The target is a DUF2283 domain-containing protein from Nonomuraea.

Target sequence: MSFPRTAGCPSWCAEPHQEPGRPHFANLDLVEHLDDSDCLVEVNVQQFDGRGVVLVLFTDRDGEISRVEMSQEAAGVVGYILREFDRRGAKEFGHLLFEAAQLLEVTQ

Starting minibinder: LSEFEGMSAEEVAEKAGPNGKILLEFLRAGRESPEKGEEVINRIPDPELRNFYRNLHRLFFPERR

Predicted complex (target, then binder):
Amino acid sequence: MSFPRTAGCPSWCAEPHQEPGRPHFANLDLVEHLDDSDCLVEVNVQQFDGRGVVLVLFTDRDGEISRVEMSQEAAGVVGYILREFDRRGAKEFGHLLFEAAQLLEVTQ
Amino acid sequence: LSEFEGMSAEEVAEKAGPNGKILLEFLRAGRESPEKGEEVINRIPDPELRNFYRNLHRLFFPERR
Repeated sequence: MSFPRTAGCPSWCAEPHQEPGRPHFANLDLVEHLDDSDCLVEVNVQQFDGRGVVLVLFTDRDGEISRVEMSQEAAGVVGYILREFDRRGAKEFGHLLFEAAQLLEVTQ
Repeated sequence: LSEFEGMSAEEVAEKAGPNGKILLEFLRAGRESPEKGEEVINRIPDPELRNFYRNLHRLFFPERR
């Protein structure tokens, strides 16, 4: 039986979808401070109406959150480059961005 | 993404164009010193992109305590 909505629920989605029109969503991971930084970065995957974005949330020392949406392509490029950078937190963040891009690529 | 297999970060940055090149420039500069990383950020005209790099700088190149 086919459903009239734009896309089926991807395996990575944690959204319960009890209401129509909710975006698909998953938190992939959180990267904590590098050395003596109190900063955090979260990487999430979101898809709505067949369009995917990588949602990045930076939390600073004061608890303020900066929200950045990245395209699948941008996340893949940035993620790949950061994976090759020899600073530990950069590798972790780069891996998450690249993984997010892969999840969206497979889903589309 | 499979098109990146076997490519160096520099090769991917060249393929991605100015946005990829500035990321590498930023990372290399910030590794030398936090101040050099800030110099790259200050040359970015787009305020949203500049804010993204300020977040990266805070995350990767924090000031010493």

All structures and effects on binding described here come from computation, not measurement.

## Mutant 1: V12K + F52D + L56Q

Together, V12K + F52D + L56Q are expected to reduce affinity sharply, so the starting design remains the parent sequence. In it, binder Val12 rests on target Tyr80 and Ile81. On binder helix 4, Phe52 meets target Phe58, Val68 and Met70, while Leu56 meets target Phe58 and Phe93. The mutant cannot be placed reliably on the target. Burying charged or polar groups against these greasy surfaces is probably costly, though the blame cannot be divided among the mutations.

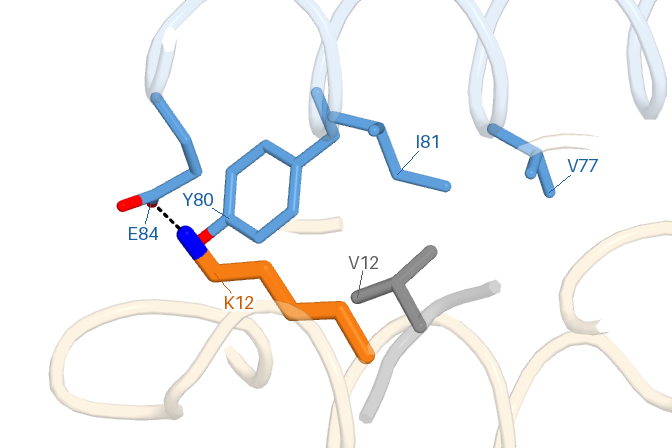
V12K, with the old side chain in gray, the new one in orange, and target Val77, Tyr80, Ile81 and Glu84 in blue. Only one of the repeated predictions is pictured each time, with dashes for its possible hydrogen bonds; the discussion ignores those that don't recur across predictions.

## Mutant 2: P62E

P62E is expected to enhance affinity and is carried forward into the parent sequence. Pro62, in the binder's tail, has no lasting partner, whereas Glu62 makes a backbone hydrogen bond to target Arg88. Binder Leu59 and Arg65 gain backbone bonds to target Arg88 and Arg61, respectively, and binder Arg64 reaches target Asp36. Some contacts with target Ile81, Glu84 and Phe85 lapse. Removing the proline may let the tail settle, and an acid plausibly suits the nearby target arginines.

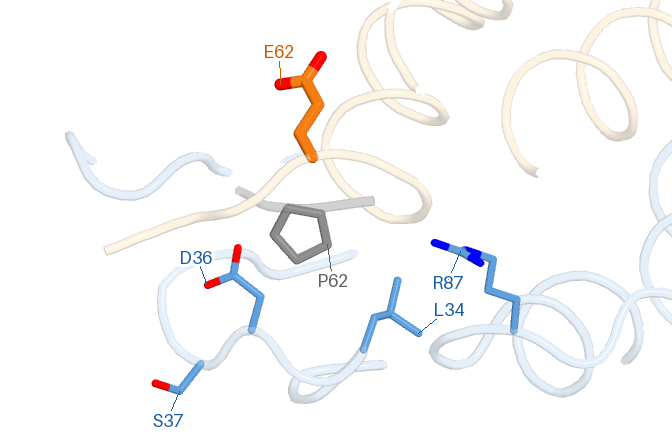
P62E beside target Leu34, Asp36, Ser37 and Arg87.

## Mutant 3: F61Y

F61Y is set aside because it is expected to reduce affinity. Binder Phe61, on helix 4, lies against target Phe85 and Arg87, but tyrosine keeps only the arginine. The backbone bonds from binder Leu59 and Arg65 also disappear, although helices 1 and 2 pick up contacts. The added hydroxyl may shift the end of helix 4 and the tail with it.

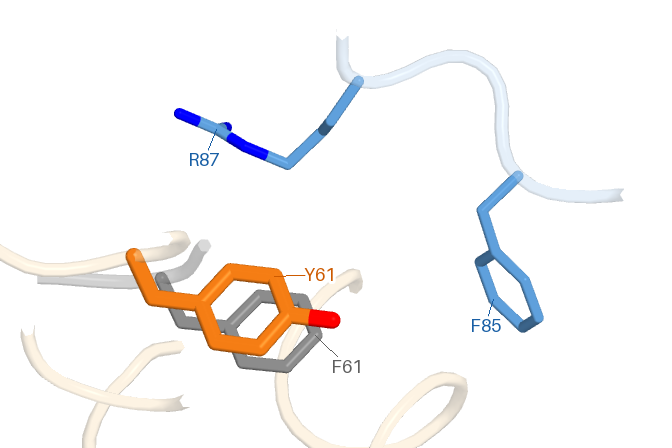
F61Y with target Phe85 and Arg87.

## Mutant 4: A16L

With A16L, predicted affinity is essentially unchanged, and the parent sequence stands. Ala16 on binder helix 1 touches target Val77, and leucine extends to target Glu73 and Ala74 as well. Other contacts rearrange, and binder Met7 loses its backbone bond to target Tyr80. There seems to be room for a larger side chain, with gains and losses roughly cancelling.

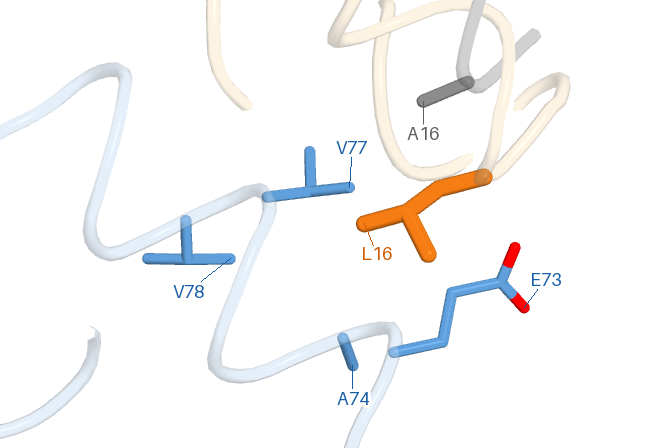
A16L near target Glu73, Ala74, Val77 and Val78.

## Mutant 5: M7F + A13R + F61Q

The combination M7F + A13R + F61Q is expected to reduce affinity greatly and is dropped. In the parent sequence, Met7 bonds through its backbone to target Tyr80, Ala13 grazes target Ile81, and Phe61 leans on target Phe85 and Arg87. No dependable arrangement emerges for the mutant. Added bulk around binder helix 1 could be responsible, as could the loss of the aromatic ring at position 61.

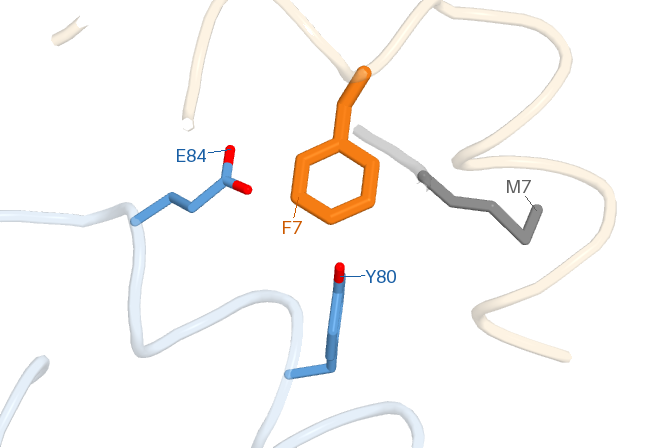
M7F, overlaid on the parent sequence's pose, with target Tyr80 and Glu84.

## Mutant 6: N55F

A large reduction in affinity is expected from N55F, which is not kept. Asn55 on binder helix 4 sits against target Phe58 and hydrogen-bonds to target Ser66. Phenylalanine gives up that bond and spreads over target Val56, Phe58 and Val68. Meanwhile binder Phe52 and Leu56 both lose target Phe58, and binder Asn51 loses its own bond to Ser66. The ring seems to make its contacts by displacing its neighbours.

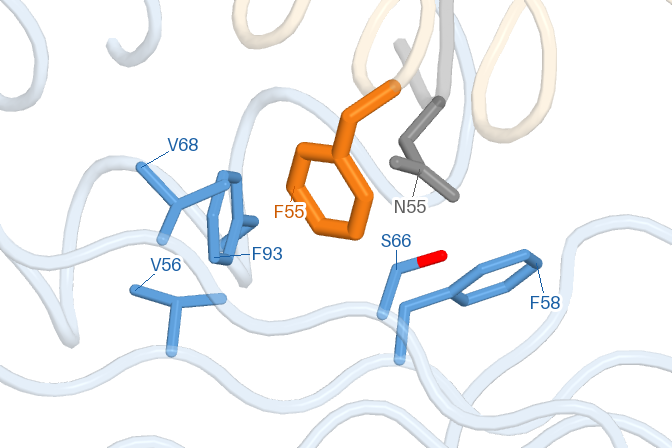
N55F among target Val56, Phe58, Ser66, Val68 and Phe93.

## Mutant 7: F4Y + L27I + L56R

F4Y + L27I + L56R is expected to reduce affinity severely, so the parent sequence is retained. There, Phe4 covers target Val77 and Tyr80, Leu27 meets target Leu82 and Phe85, and Leu56 meets target Phe58 and Phe93. The mutant's position is too uncertain to read contacts from. A charge facing two phenylalanines is the natural suspect, but, as in mutant 1, the change at binder position 56 is not isolated.

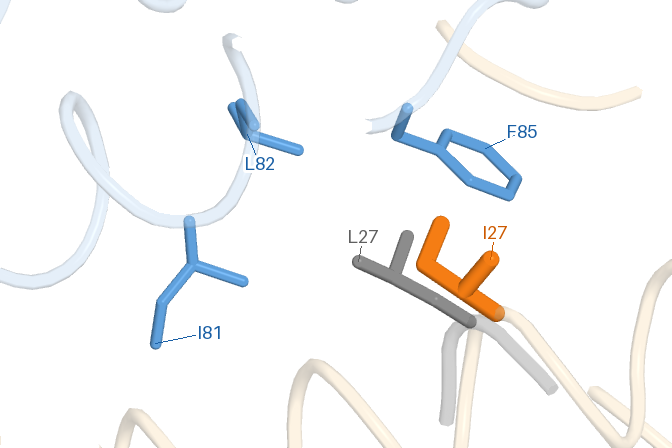
L27I, superimposed on the parent sequence's pose, with target Ile81, Leu82 and Phe85.

## Mutant 8: L1I

L1I is expected to reduce affinity, and leucine stays. At the binder's N-terminus, Leu1 nestles among target Gly76, Phe98, Ala101, Gln102 and Glu105, with a backbone bond to the last. Isoleucine loses Gly76 and Glu105, suggesting that branching close to the backbone fits less well. The bonds from binder Leu59 and Glu62 to target Arg88 also vanish, which the local contacts do not explain.

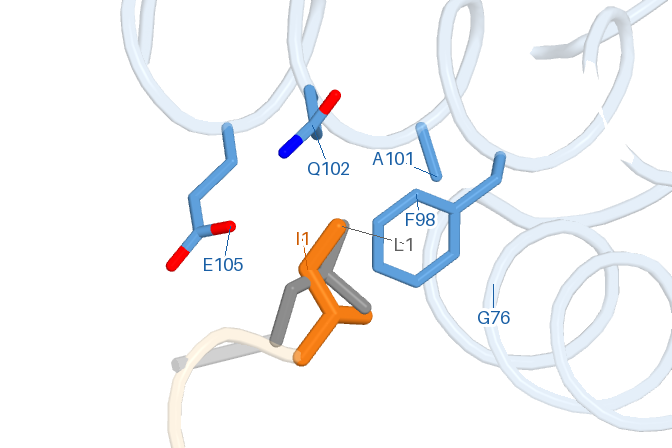
L1I with target Gly76, Phe98, Ala101, Gln102 and Glu105.

## Mutant 9: R31E + Y53H + N55L

Together, R31E + Y53H + N55L are expected to enhance affinity, and all three join P62E in the parent sequence. On binder helix 2, Arg31 only brushes target Phe85, whereas Glu31 rests against it. Neither Tyr53 nor His53 of the binder engages the target steadily. Binder Leu55 lies on target Phe58 and Ser66, though the hydrogen bonds from positions 51 and 55 to that serine are gone. Target Phe85 also gains binder Leu24 while losing binder Phe61.

Leucine may add nonpolar surface without the apparent crowding of phenylalanine, and glutamate may suit the target's nearby basic loop. No single mutation can be given the credit.

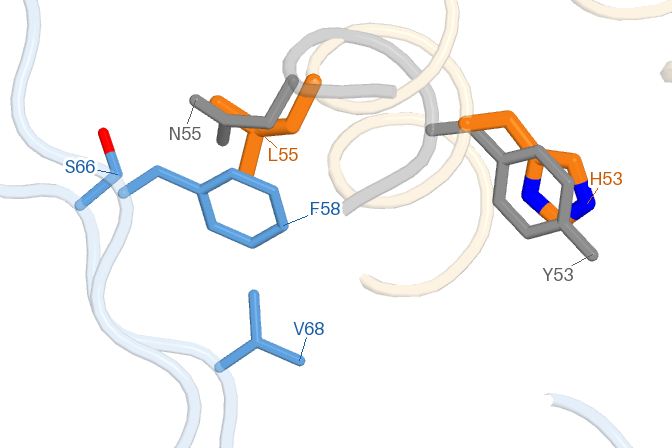
N55L and Y53H with target Phe58, Ser66 and Val68.

## Mutant 10: F61Y

On the new parent sequence, F61Y is expected to leave affinity about the same and is not adopted. Either ring contacts target Arg87. Binder Glu31 gains a salt bridge to that arginine, while binder Leu59 slips off target Phe58. Unlike in mutant 3, position 61 has no contact with target Phe85 to lose, which may be why the same mutation is now tolerated.

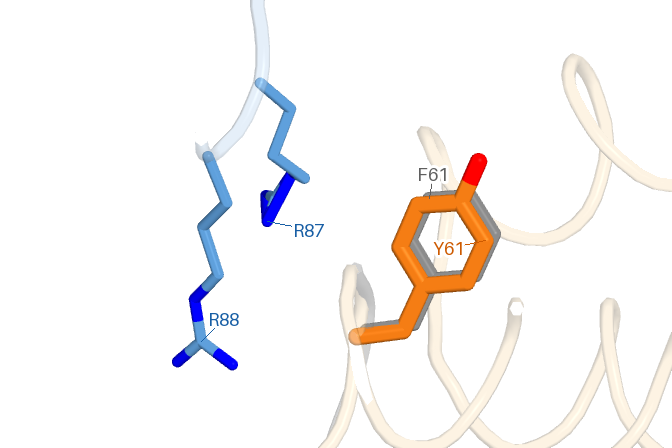
F61Y beside target Arg87 and Arg88.

## Mutant 11: G20A + L59A + F61Y

Little change in affinity is expected from G20A + L59A + F61Y, so the parent sequence holds. Binder Gly20 skims target Ile81, and alanine adds only a faint touch on target Val77. Binder Leu59 fits against target Leu34, Val41 and Phe58, whereas alanine merely grazes target His33 and Arg88. Binder Tyr61 keeps target Arg87. Either the leucine contributes little or the other mutations compensate.

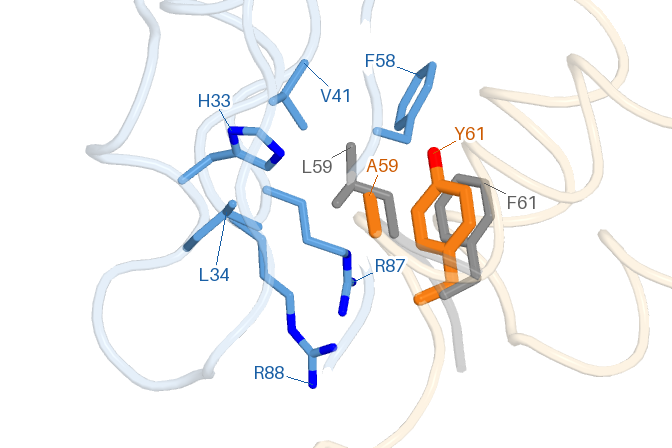
L59A and F61Y with target His33, Leu34, Val41, Phe58, Arg87 and Arg88.

## Mutant 12: L59A

L59A alone leaves predicted affinity roughly level and is not carried forward. The alanine retains target Phe58 but no longer reaches target Leu34 or Val41, and binder Phe60 trades target Leu82 for Phe93. This isolated change suggests that the bulk of binder Leu59 is dispensable, however well seated it looks.

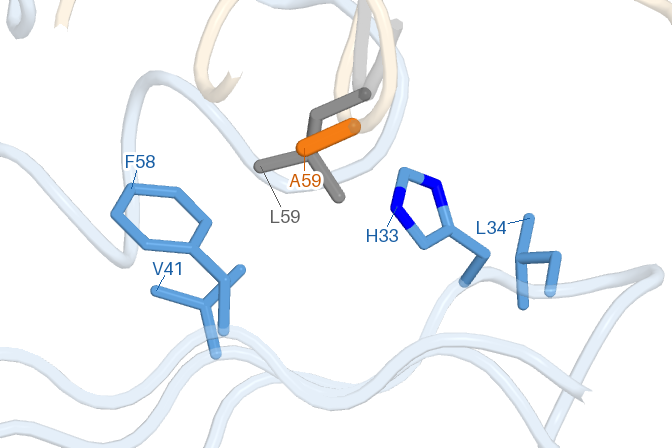
L59A near target His33, Leu34, Val41 and Phe58.

## Mutant 13: A9Y

A9Y is expected to reduce affinity steeply and is discarded. Ala9 on binder helix 1 sits against target Glu84 and makes a backbone hydrogen bond to it. Tyrosine touches both Ile81 and Glu84 of the target but loses the bond. A small side chain probably allows a close backbone approach that extra surface cannot replace.

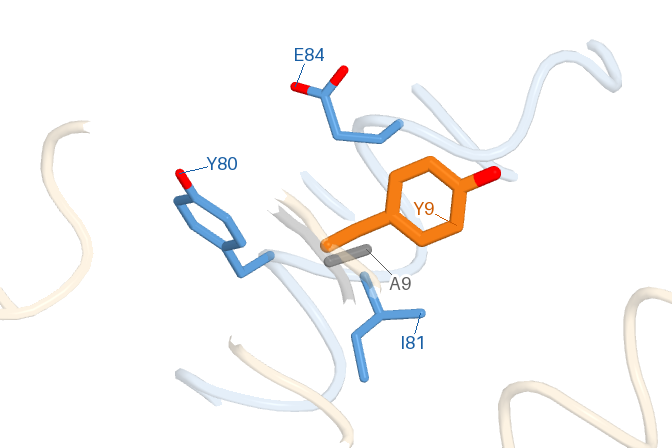
A9Y with target Tyr80, Ile81 and Glu84.

## Mutant 14: E3K + A9P + V12I

For E3K + A9P + V12I, the expected result is much lower affinity, and the parent sequence is unchanged. Binder Glu3 has no regular partner, while Lys3 forms a salt bridge with target Glu73. Binder Pro9 still touches target Glu84 but loses the backbone bond, as fits a residue with no amide hydrogen. Binder Ile12 keeps target Tyr80 and exchanges Val77 for Ile81. Binder Phe4 and Met7 lose their backbone bonds to Tyr80, although Leu1 gains one. The new bonds apparently cannot offset this rearrangement.

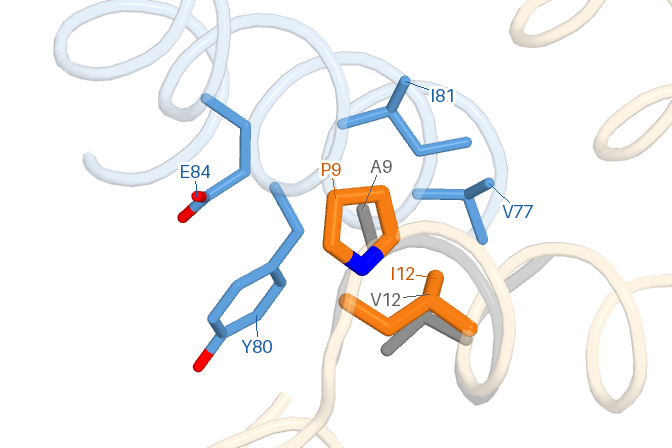
V12I and A9P against target Val77, Tyr80, Ile81 and Glu84.

## Mutant 15: A9K + V12I + E31R

A9K + V12I + E31R is expected to reduce affinity by a wide margin and is not kept. Binder Lys9 hydrogen-bonds to the backbone of target Glu84, replacing the bond made by alanine's own backbone. Binder Ile12 holds target Tyr80 but loses Val77, and binder Arg31 contacts target Phe85 as glutamate does. Again binder Met7 loses its bond to target Tyr80, and binder Phe4 leaves target Phe98. The result fits a preference for alanine at position 9, though the other mutations may contribute.

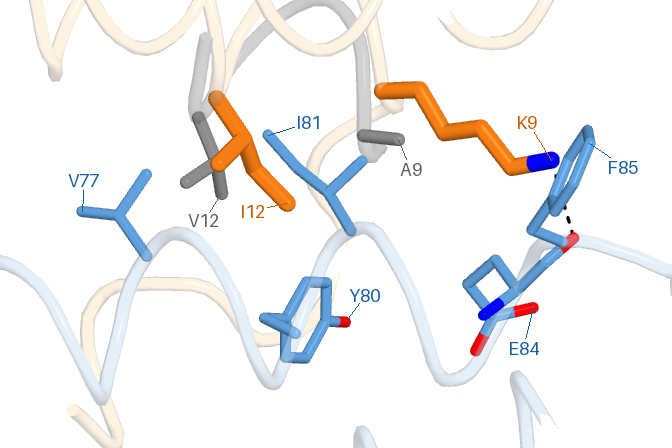
A9K and V12I with target Val77, Tyr80, Ile81, Glu84 and Phe85.

## Mutant 16: E63P

E63P is expected to have no appreciable effect on affinity and is left out. Neither glutamate nor proline at this position in the binder's tail makes a persistent contact with the target, which probably explains the indifference.

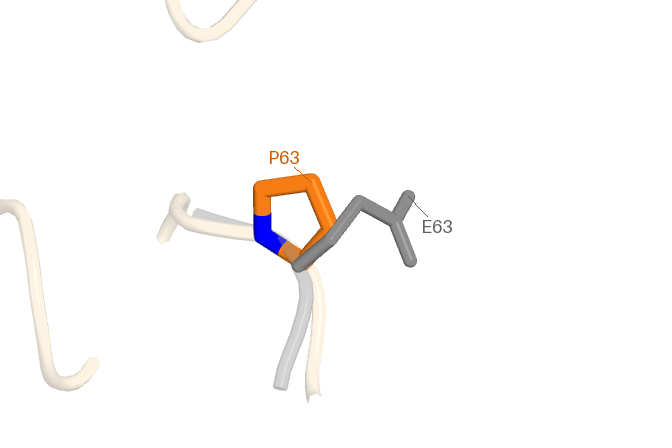
E63P, with no target residue near enough to be drawn.

## What the target wants

The best design overall is mutant 9, which carries R31E + Y53H + N55L + P62E. Its interface is modelled with confidence, and its predicted affinity is far above that of the starting design.

Final sequence: LSEFEGMSAEEVAEKAGPNGKILLEFLRAGEESPEKGEEVINRIPDPELRNFHRLLHRLFFEERR

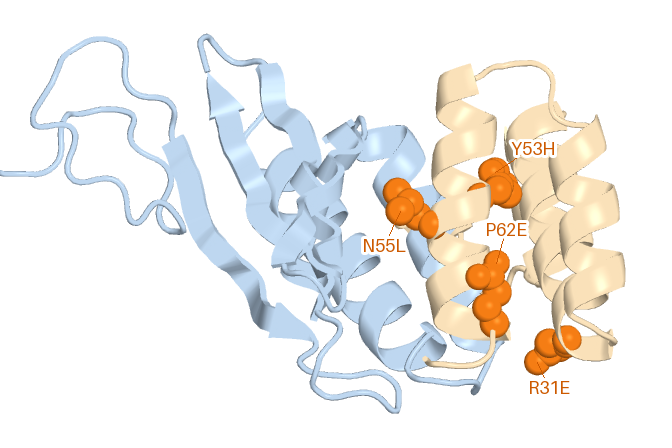
The whole final complex, with the target pale blue, the binder pale orange and the side chains that differ from the start as orange spheres.

The predictions favor a largely hydrophobic binder face. Binder Phe52, Leu55 and Leu56 cover the target strands around Phe58, Val68 and Met70, while binder Leu23, Leu24, Leu27 and Phe60 line the target from Val78 to Ala90. Leucine at position 55 belongs to the favored combination, alongside Glu31 and His53, whereas phenylalanine there is strongly disfavored. Charged or polar residues at 52 and 56 look best avoided, although that evidence comes only from combined mutations.

At the binder's N-terminal end, the predictions favor a close fit: leucine at 1, the ring of Phe4, a small alanine at 9 and probably valine at 12, with backbone bonds to target Tyr80, Glu84 and Glu105 intact. Every mutant that replaces Ala9 has much lower predicted affinity.

At the other end, they favor an aromatic residue at 61 against target Arg87, with phenylalanine the safer choice, and glutamate over proline at 62, where the backbone bonds to target Arg88. Binder positions 16, 59 and 63 accept the substitutions tried, with little predicted gain or loss.